A minibinder for the damage-inducible protein DinB from Archaea, one substitution at a time

The target is the damage-inducible protein DinB from Archaea, and the binder is a minibinder of 82 residues.
Target sequence: MDLQRLAEYQIWADDQARRLLLDLTEEEFSKDVLPPFGSIRSLCAHITLAIEFNLKHHVDKEEFNPEELGEEIHTAPKEGLLEMWRQADLRLLEYANSRTDETYVFRNFLGEGQITLDQDDYLSQYLLHTQHHRAQIMSALRVMGKEAVTTDYLFYLSDIAK
Starting binder sequence: MDLSPEGIAELVRKLIEMIGHGDEDATVREAITLPPDEIPAIIERLFYLYLYSDQIPSDRVRLFFRVMRRLREEVERRRARQ

Modelled complex:
Amino acid sequence: MDLQRLAEYQIWADDQARRLLLDLTEEEFSKDVLPPFGSIRSLCAHITLAIEFNLKHHVDKEEFNPEELGEEIHTAPKEGLLEMWRQADLRLLEYANSRTDETYVFRNFLGEGQITLDQDDYLSQYLLHTQHHRAQIMSALRVMGKEAVTTDYLFYLSDIAK
Amino acid sequence: MDLSPEGIAELVRKLIEMIGHGDEDATVREAITLPPDEIPAIIERLFYLYLYSDQIPSDRVRLFFRVMRRLREEVERRRARQ
């Protein structure tokens, strides 16, 4: 599996979404349209925080207060949040390009014990998690009567062949 | 307080439910009944549930972050008294 290519694809796919989101007002961006998951703001912040927390905590081994990072991301003006999201995508690609044999331990937060993950497991988690929420963002746009776009991998391949 | 894996899992479920109902003060009171050395593990579980499950409704996310901050402050306060 070429996870570096998938990380490149994610930047492209999320840029398709981010271009559409730039046209929203702050009120539209923050409107609760998908209860209980909330607003497009909440989805964008959730994606961003998941990537940034895991890279800071597990890869960089940085000490920080994740609740403060979460509040910063969730309350940023729309354009700032979208830029933070784009930077998180770029950090994930950088991580994918710096291959490592290091394993990572998560406490099993739904039960007992621990989960030990390699780099491919982590990359897969972030890529799949982002795809999941990107689909929710596109659904929220449709609920609001906005246009949404397809981000299927085949369209990415078509674009880069040009 | 049941500190077995089953007891901790039940506490985590209770805290998530209380957050969902908007019960900020009650959530903090319940969590701080744990010994201070156990509170960081609860903080970690709650944060991972926020990151990787849909158990925190969006209108409770700000309250969730406040709960997390208050729990961290309590651990720091208790350690400063030692």
All structures and binding outcomes described here are computed from models, and none has been tested by experiment.

True or false: the E44W/D54V candidate would outperform the parent sequence, here the starting design, in binding the target. False; the two are predicted to tie. E44 sits in the binder's helix 3 and only grazes the target's R107, while D54, in the loop that follows, rests against the target's F37. W44 reaches the target's F53 and P66, but V54 has no steady contact. The binder's R45 and Y48 also lose hydrogen bonds, to the backbone of target G111 and to target H58. The new aromatic contact may simply be offset by these losses. Neither substitution is carried forward.

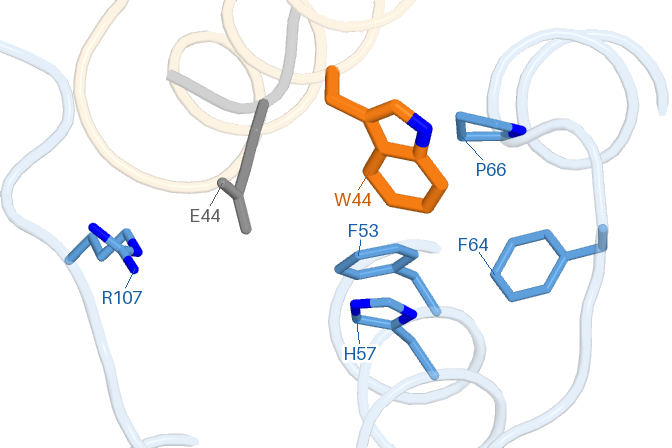
Close-up of E44W, with the old side chain in gray, the new one in orange and target residues F53, H57, F64, P66 and R107 in blue. Throughout, dashed lines are the polar contacts of just the one model drawn; the description keeps to bonds found in a majority of the models.

Would you expect P5A/R62Q to loosen this binder's hold on the target? No, the hold is predicted to stay about the same. P5, in the binder's helix 1, sits against the target's E112, and A5 gives that up. R62, in helix 4, makes only light contact with the target's E71 and T75, and Q62 does much the same, adding a light touch on H74. The binder's R45 also loses its hydrogen bond to the backbone of G111. Small contacts like these probably contribute little, though the pair can't show what each change does alone. The parent sequence stays as it was.

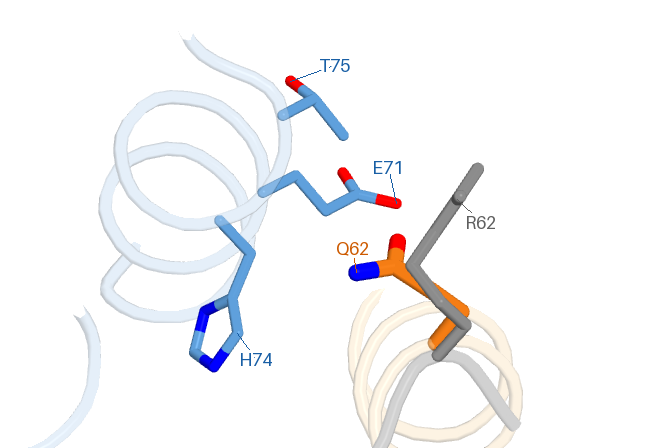
Close-up of R62Q, with target residues E71, H74 and T75.

Tag the F47Y variant with one of: better, worse, tie. Worse, according to the prediction. F47 lies in the binder's helix 3, against the target's L49, F53 and P66. Y47 keeps F53 and P66 and gains a hydrogen bond to the backbone of P66, but it loses L49. Elsewhere, three binder residues each drop a contact: R45 with the backbone of G111, F65 with E71 and R72 with N65. A likely reason is that a polar hydroxyl suits this mostly greasy spot less well than a plain ring. F47 is kept.

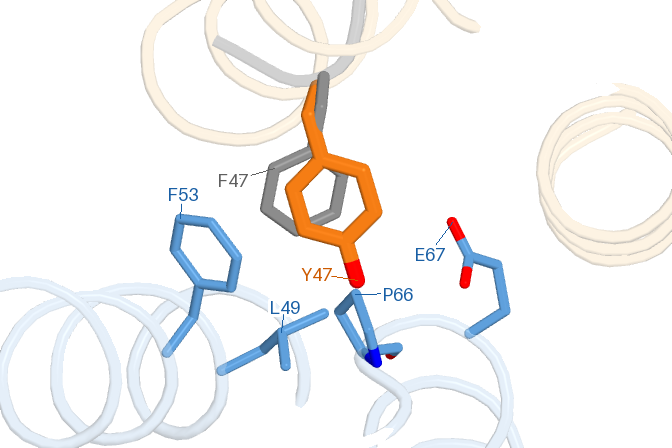
Close-up of F47Y, with target residues L49, F53, P66 and E67.

Assess whether P57I/F65H damages binding to the target. It does; binding is predicted to suffer badly. P57, in the loop before helix 4, only brushes the target's P36. F65, in helix 4, has much more to lose: it lies against the target's L49, E67, G70, E71 and H74. With both changes made, the model no longer settles on a bound arrangement it can trust, so there are no new contacts to compare. Histidine is smaller and more polar than phenylalanine and may fill this site poorly, but the two changes were made together and the blame can't be divided. Both are dropped.

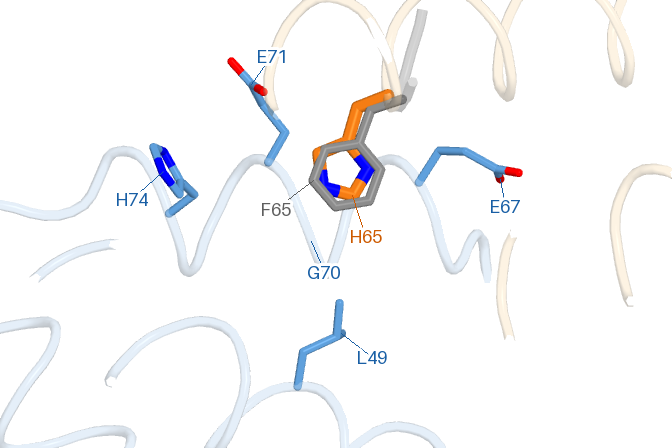
Close-up of F65H, with target residues L49, E67, G70, E71 and H74.

Indicate whether L51Y/V61G raises, lowers, or preserves binding to the target. It lowers it, by a wide margin in the prediction. L51, in the binder's helix 3, touches the target's L49, A50 and F53, and its backbone hydrogen-bonds to H46 and H129. V61, in helix 4, sits against H74. Again the model finds no bound arrangement that can be relied on. Tyrosine is bulkier than leucine and glycine has no side chain to offer, so either change could be harmful; the pair doesn't say which matters more. The parent sequence keeps L51 and V61.

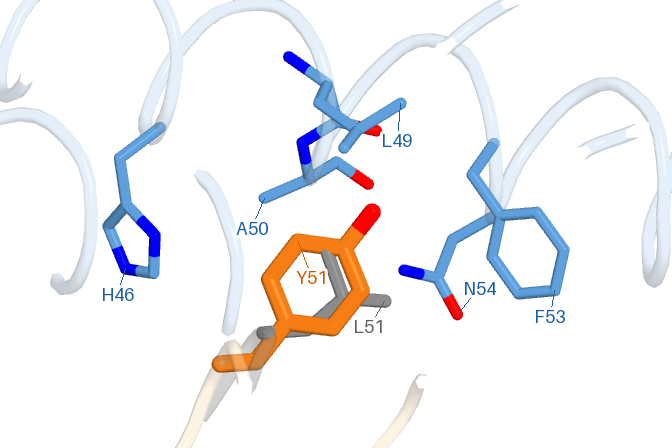
Close-up of L51Y, with target residues H46, L49, A50, F53 and N54.

True or false: the L49I/F65Q candidate would outperform the parent sequence in binding the target. False; it is predicted to underperform. The binder's residue 49, in helix 3, touches the target's F109 and L110 as either leucine or isoleucine. Residue 65 changes far more, since Q65 only skims G70 and E71 where F65 had five neighbors. The binder's R45 and S58 gain hydrogen bonds to the backbones of F109 and F37, but Y48 loses H58 and F106, and Y50 loses its hydrogen bond to H74. The contacts point toward the loss of the aromatic ring at 65, although the pair doesn't prove it. Neither change is kept.

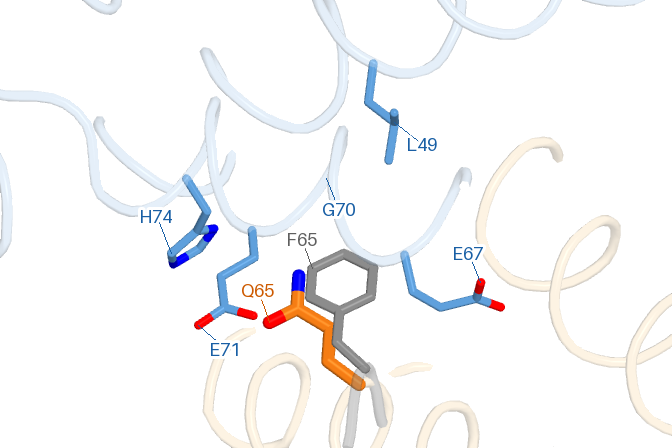
Close-up of F65Q, with target residues L49, E67, G70, E71 and H74.

Would you expect L49E to loosen this binder's hold on the target? No, the hold is predicted to be essentially unchanged. The binder's L49 touches the target's F109 and L110, and E49 has no steady contact at all. Around it, the binder's R45 trades its hydrogen bond to the backbone of G111 for contact with F109, and Y48 moves off F106. The leucine's contacts therefore seem to be worth little here. L49 remains in the parent sequence.

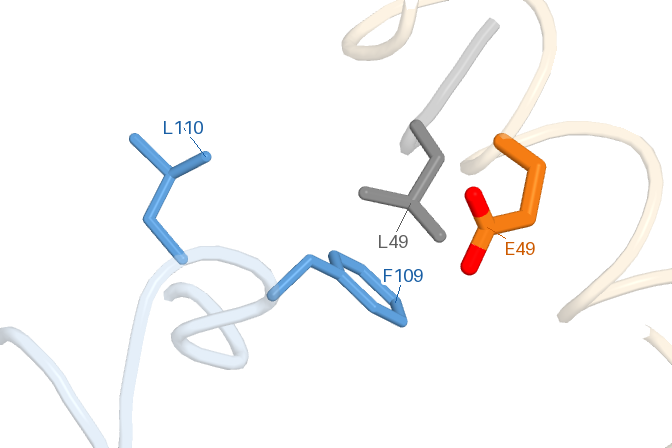
Close-up of L49E, with target residues F109 and L110.

Tag the P5D/E6R variant with one of: better, worse, tie. Tie, as predicted. Both positions are in the binder's helix 1, near the target's E112. D5 forms a salt bridge with R107 and a hydrogen bond to the backbone of G113, while R6 forms a salt bridge with E112. The binder's R45 also gains contact with F109 and a hydrogen bond to the backbone of N108, but now sits close to R107, positive beside positive. That repulsion may cancel some of what the new charge pairs bring. The parent sequence is unchanged.

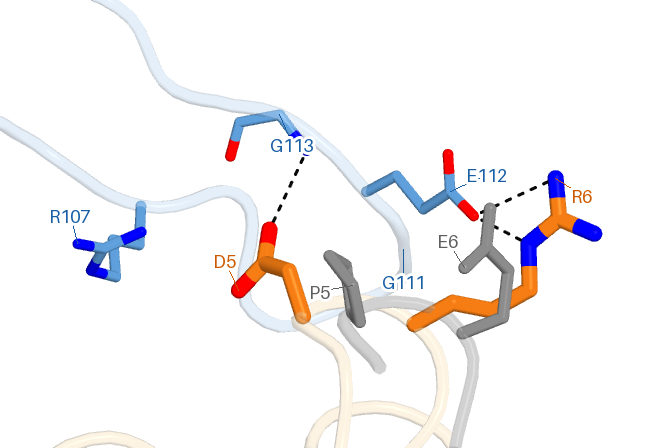
Close-up of P5D and E6R, with the old binder laid onto the new pose and target residues R107, G111, E112 and G113.

Assess whether R45Y damages binding to the target. It doesn't; binding is predicted to improve. R45, in the binder's helix 3, hydrogen-bonds to the backbone of the target's G111. Y45 gives that up and lies against R107 and F109 instead. Other contacts shift too: the binder's P5 leaves E112, L49 leaves L110, and R69 loses its salt bridge with E71, while R62 gains contact with E71. An uncharged aromatic ring probably suits a neighborhood of phenylalanine and arginine better than a second arginine does. R45Y is carried forward, and the parent sequence now contains it.

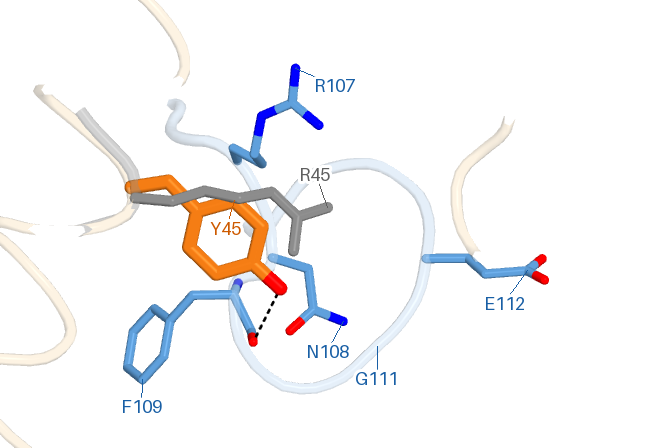
Close-up of R45Y, with target residues R107, N108, F109, G111 and E112.

Indicate whether A9R raises, lowers, or preserves binding to the target. It lowers it, the prediction says. A9, in the binder's helix 1, has no steady contact with the target, and R9 gains a hydrogen bond to the backbone of G111. The binder's P5 returns to E112 and R69 regains its salt bridge with E71, while R62 loses its contact with E71. On paper that looks like a net gain, so the contacts don't explain the drop. A9 stays.

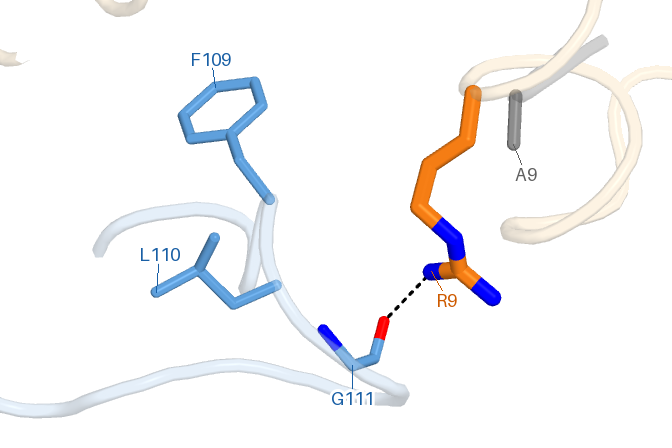
Close-up of A9R, with target residues F109, L110 and G111.

True or false: the R72K candidate would outperform the parent sequence in binding the target. False; it is predicted to fall far behind. R72, in the binder's helix 4, contacts the target's E67 and forms a salt bridge with it. K72 loses both and hydrogen-bonds to N65 instead, and the binder's R62 and F65 lose their contacts with E71. Lysine carries the same charge, so charge alone doesn't seem to be enough; arginine's larger head group may matter. R72 is retained.

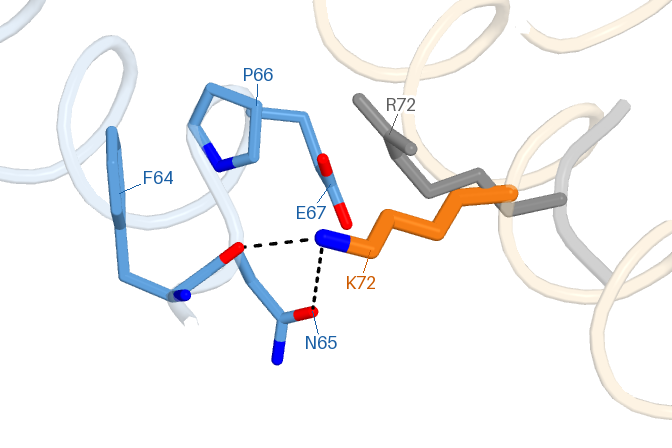
Close-up of R72K, with target residues F64, N65, P66 and E67.

Would you expect F64L to loosen this binder's hold on the target? No, it is predicted to tighten it, and by a large margin. The binder's residue 64, in helix 4, has no steady contact with the target as either phenylalanine or leucine. The only contact gained is between the binder's R72 and the target's N65, which seems too little to account for so large a change. The benefit may come from within the binder itself, but the contacts can't show that. F64L joins R45Y in the parent sequence.

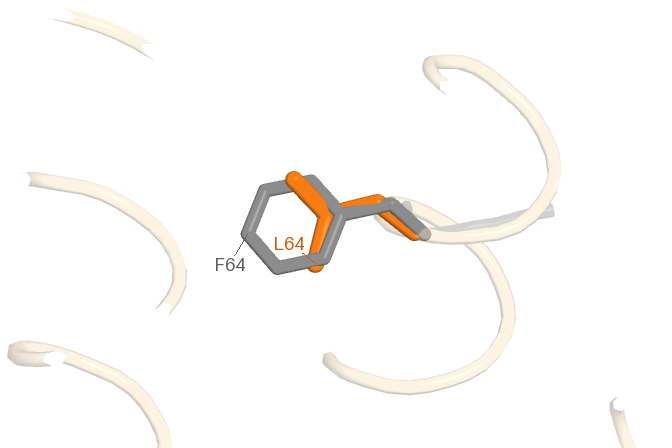
Close-up of F64L, with no target residue close enough to be drawn.

Tag the Y50I variant with one of: better, worse, tie. Worse, and by a large predicted margin. Y50, in the binder's helix 3, hydrogen-bonds to the target's H46 and H74 and rests against H46 and L49. I50 only skims H46 and L49. Isoleucine's side chain can't form hydrogen bonds, so losing both of them is a likely cause. Y50 is kept.

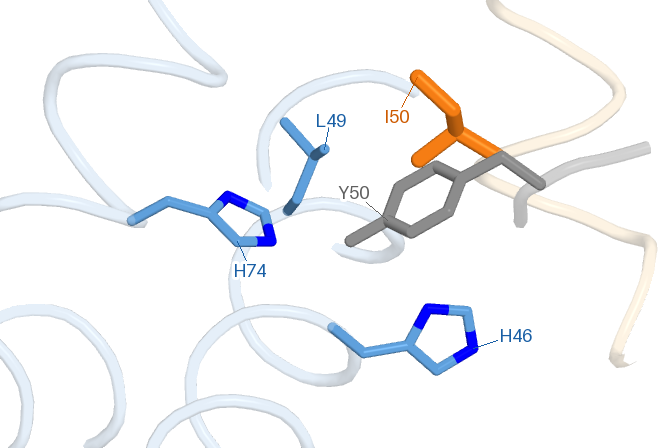
Close-up of Y50I, with target residues H46, L49 and H74.

Assess whether I43Y damages binding to the target. It doesn't; binding is predicted to hold steady. I43, in the binder's helix 3, has no steady contact with the target. Y43 reaches P66 and E67 and hydrogen-bonds to E67. Nearby, the binder's R72 gains a salt bridge with E68 but loses some of its contact with E67. The newcomer may partly displace a neighbor that was already doing useful work. On its own, I43Y is not adopted.

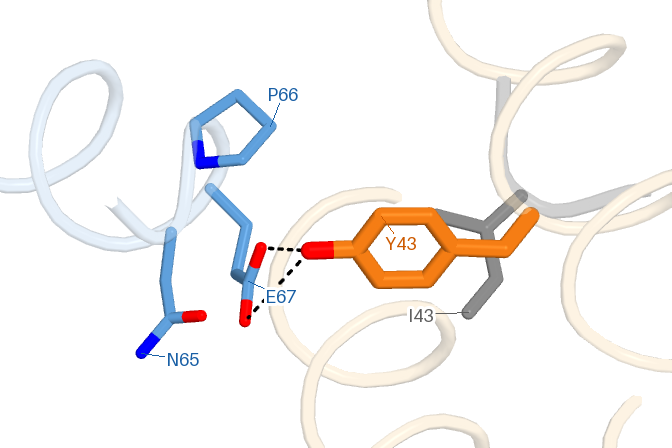
Close-up of I43Y, with target residues N65, P66 and E67.

Indicate whether I43Y/L49T raises, lowers, or preserves binding to the target. It raises it, by a plain margin in the prediction. Y43 makes the same contacts with P66 and E67 as before, and R72 makes the same exchange of E67 contact for a salt bridge with E68. The binder's residue 49 has no steady contact with the target as leucine or threonine. Two contacts are lost, Y48's hydrogen bond to H58 and Y52's contact with Y126. Since I43Y alone only ties, adding L49T appears to make the difference, perhaps because threonine is more polar than leucine at a position that no longer touches the target. Both changes are carried forward.

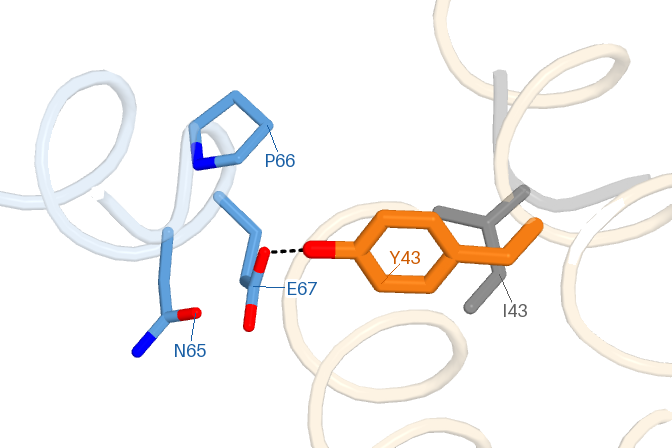
Close-up of I43Y in the I43Y/L49T variant, with target residues N65, P66 and E67.

True or false: the A9R/P40A candidate would outperform the parent sequence in binding the target. False; the two are predicted to tie. R9, in the binder's helix 1, now touches G111, hydrogen-bonds to its backbone and forms a salt bridge with E112. Residue 40, in helix 3, has no steady contact as proline or alanine. A charge pair at the edge of an interface often adds little, which may be the case here. Neither substitution is kept.

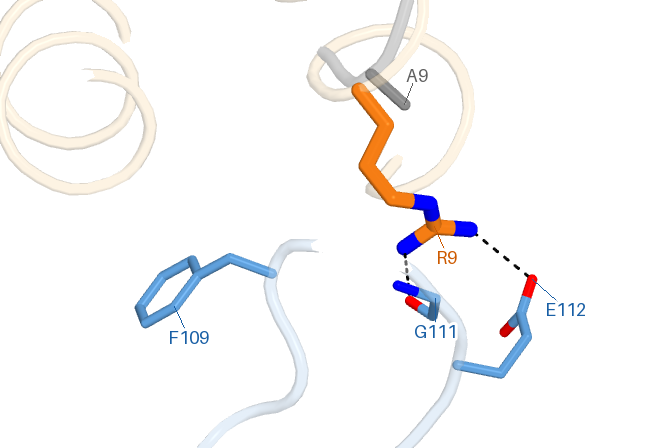
Close-up of A9R in the A9R/P40A variant, with target residues F109, G111 and E112.

Would you expect A9R to loosen this binder's hold on the target? No, the hold is predicted to be about the same. This time R9 only skims F109, G111 and E112, while the binder's L51 gains contact with the target's L49 and Y52 with Y126. The arginine's contacts differ from model to model, which suggests that it has no firm place to settle. A9 stays in the parent sequence.

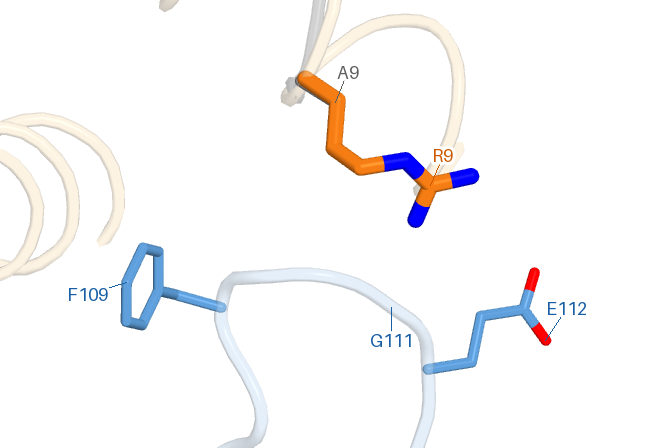
Close-up of A9R made alone in this parent sequence, with target residues F109, G111 and E112.

The overall best is therefore the parent sequence carrying I43Y, R45Y, L49T and F64L, predicted to bind far better than the starting design.
Final binder sequence: MDLSPEGIAELVRKLIEMIGHGDEDATVREAITLPPDEIPAIYEYLFYTYLYSDQIPSDRVRLLFRVMRRLREEVERRRARQ

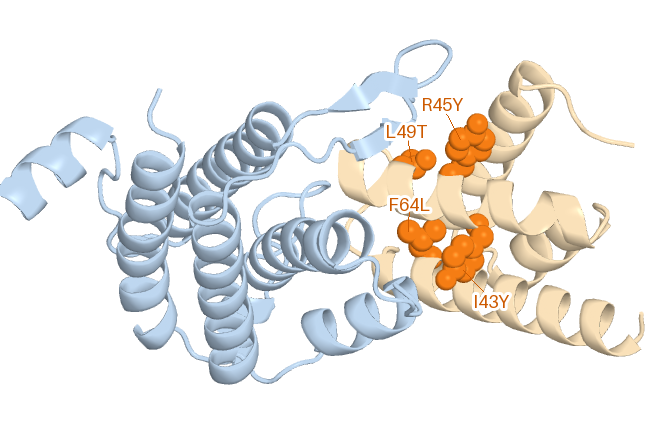
The whole final complex, with the target in pale blue, the binder in pale orange and the side chains that differ from the start as orange spheres.

What does this target want from a binder? The predictions favor a greasy, aromatic center with polar groups placed at particular points around it. In helix 3, position 47 favors a plain phenylalanine against the target's L49, F53 and P66, and even one added hydroxyl is predicted to cost something. Position 50 favors tyrosine, which can both touch H46 and L49 and hydrogen-bond to H46 and H74. Position 45 favors an aromatic ring near F109 over a positive charge near R107.

In helix 4, position 65 appears to need a large aromatic side chain among L49, E67, G70, E71 and H74. Both polar replacements did worse, though each came with a second change. Position 72 favors arginine, facing the acidic pair E67 and E68, and lysine is a poor stand-in. Leucine at 51 and valine at 61 are best left alone, with the caution that they were only changed together.

Some gains come from positions that don't touch the target. Leucine at 64 is strongly favored for reasons the contacts don't reveal. Threonine at 49 seems to help alongside tyrosine at 43, while that tyrosine alone makes no clear difference.

Finally, new contacts are not the same as better predicted binding. Around the target's E112, added charges at positions 5, 6 and 9 of the binder bring salt bridges or hydrogen bonds in several models, yet never a predicted gain, and arginine at 9 once does worse. The predictions favor protecting the aromatic center and the arginine at 72 before decorating the edge.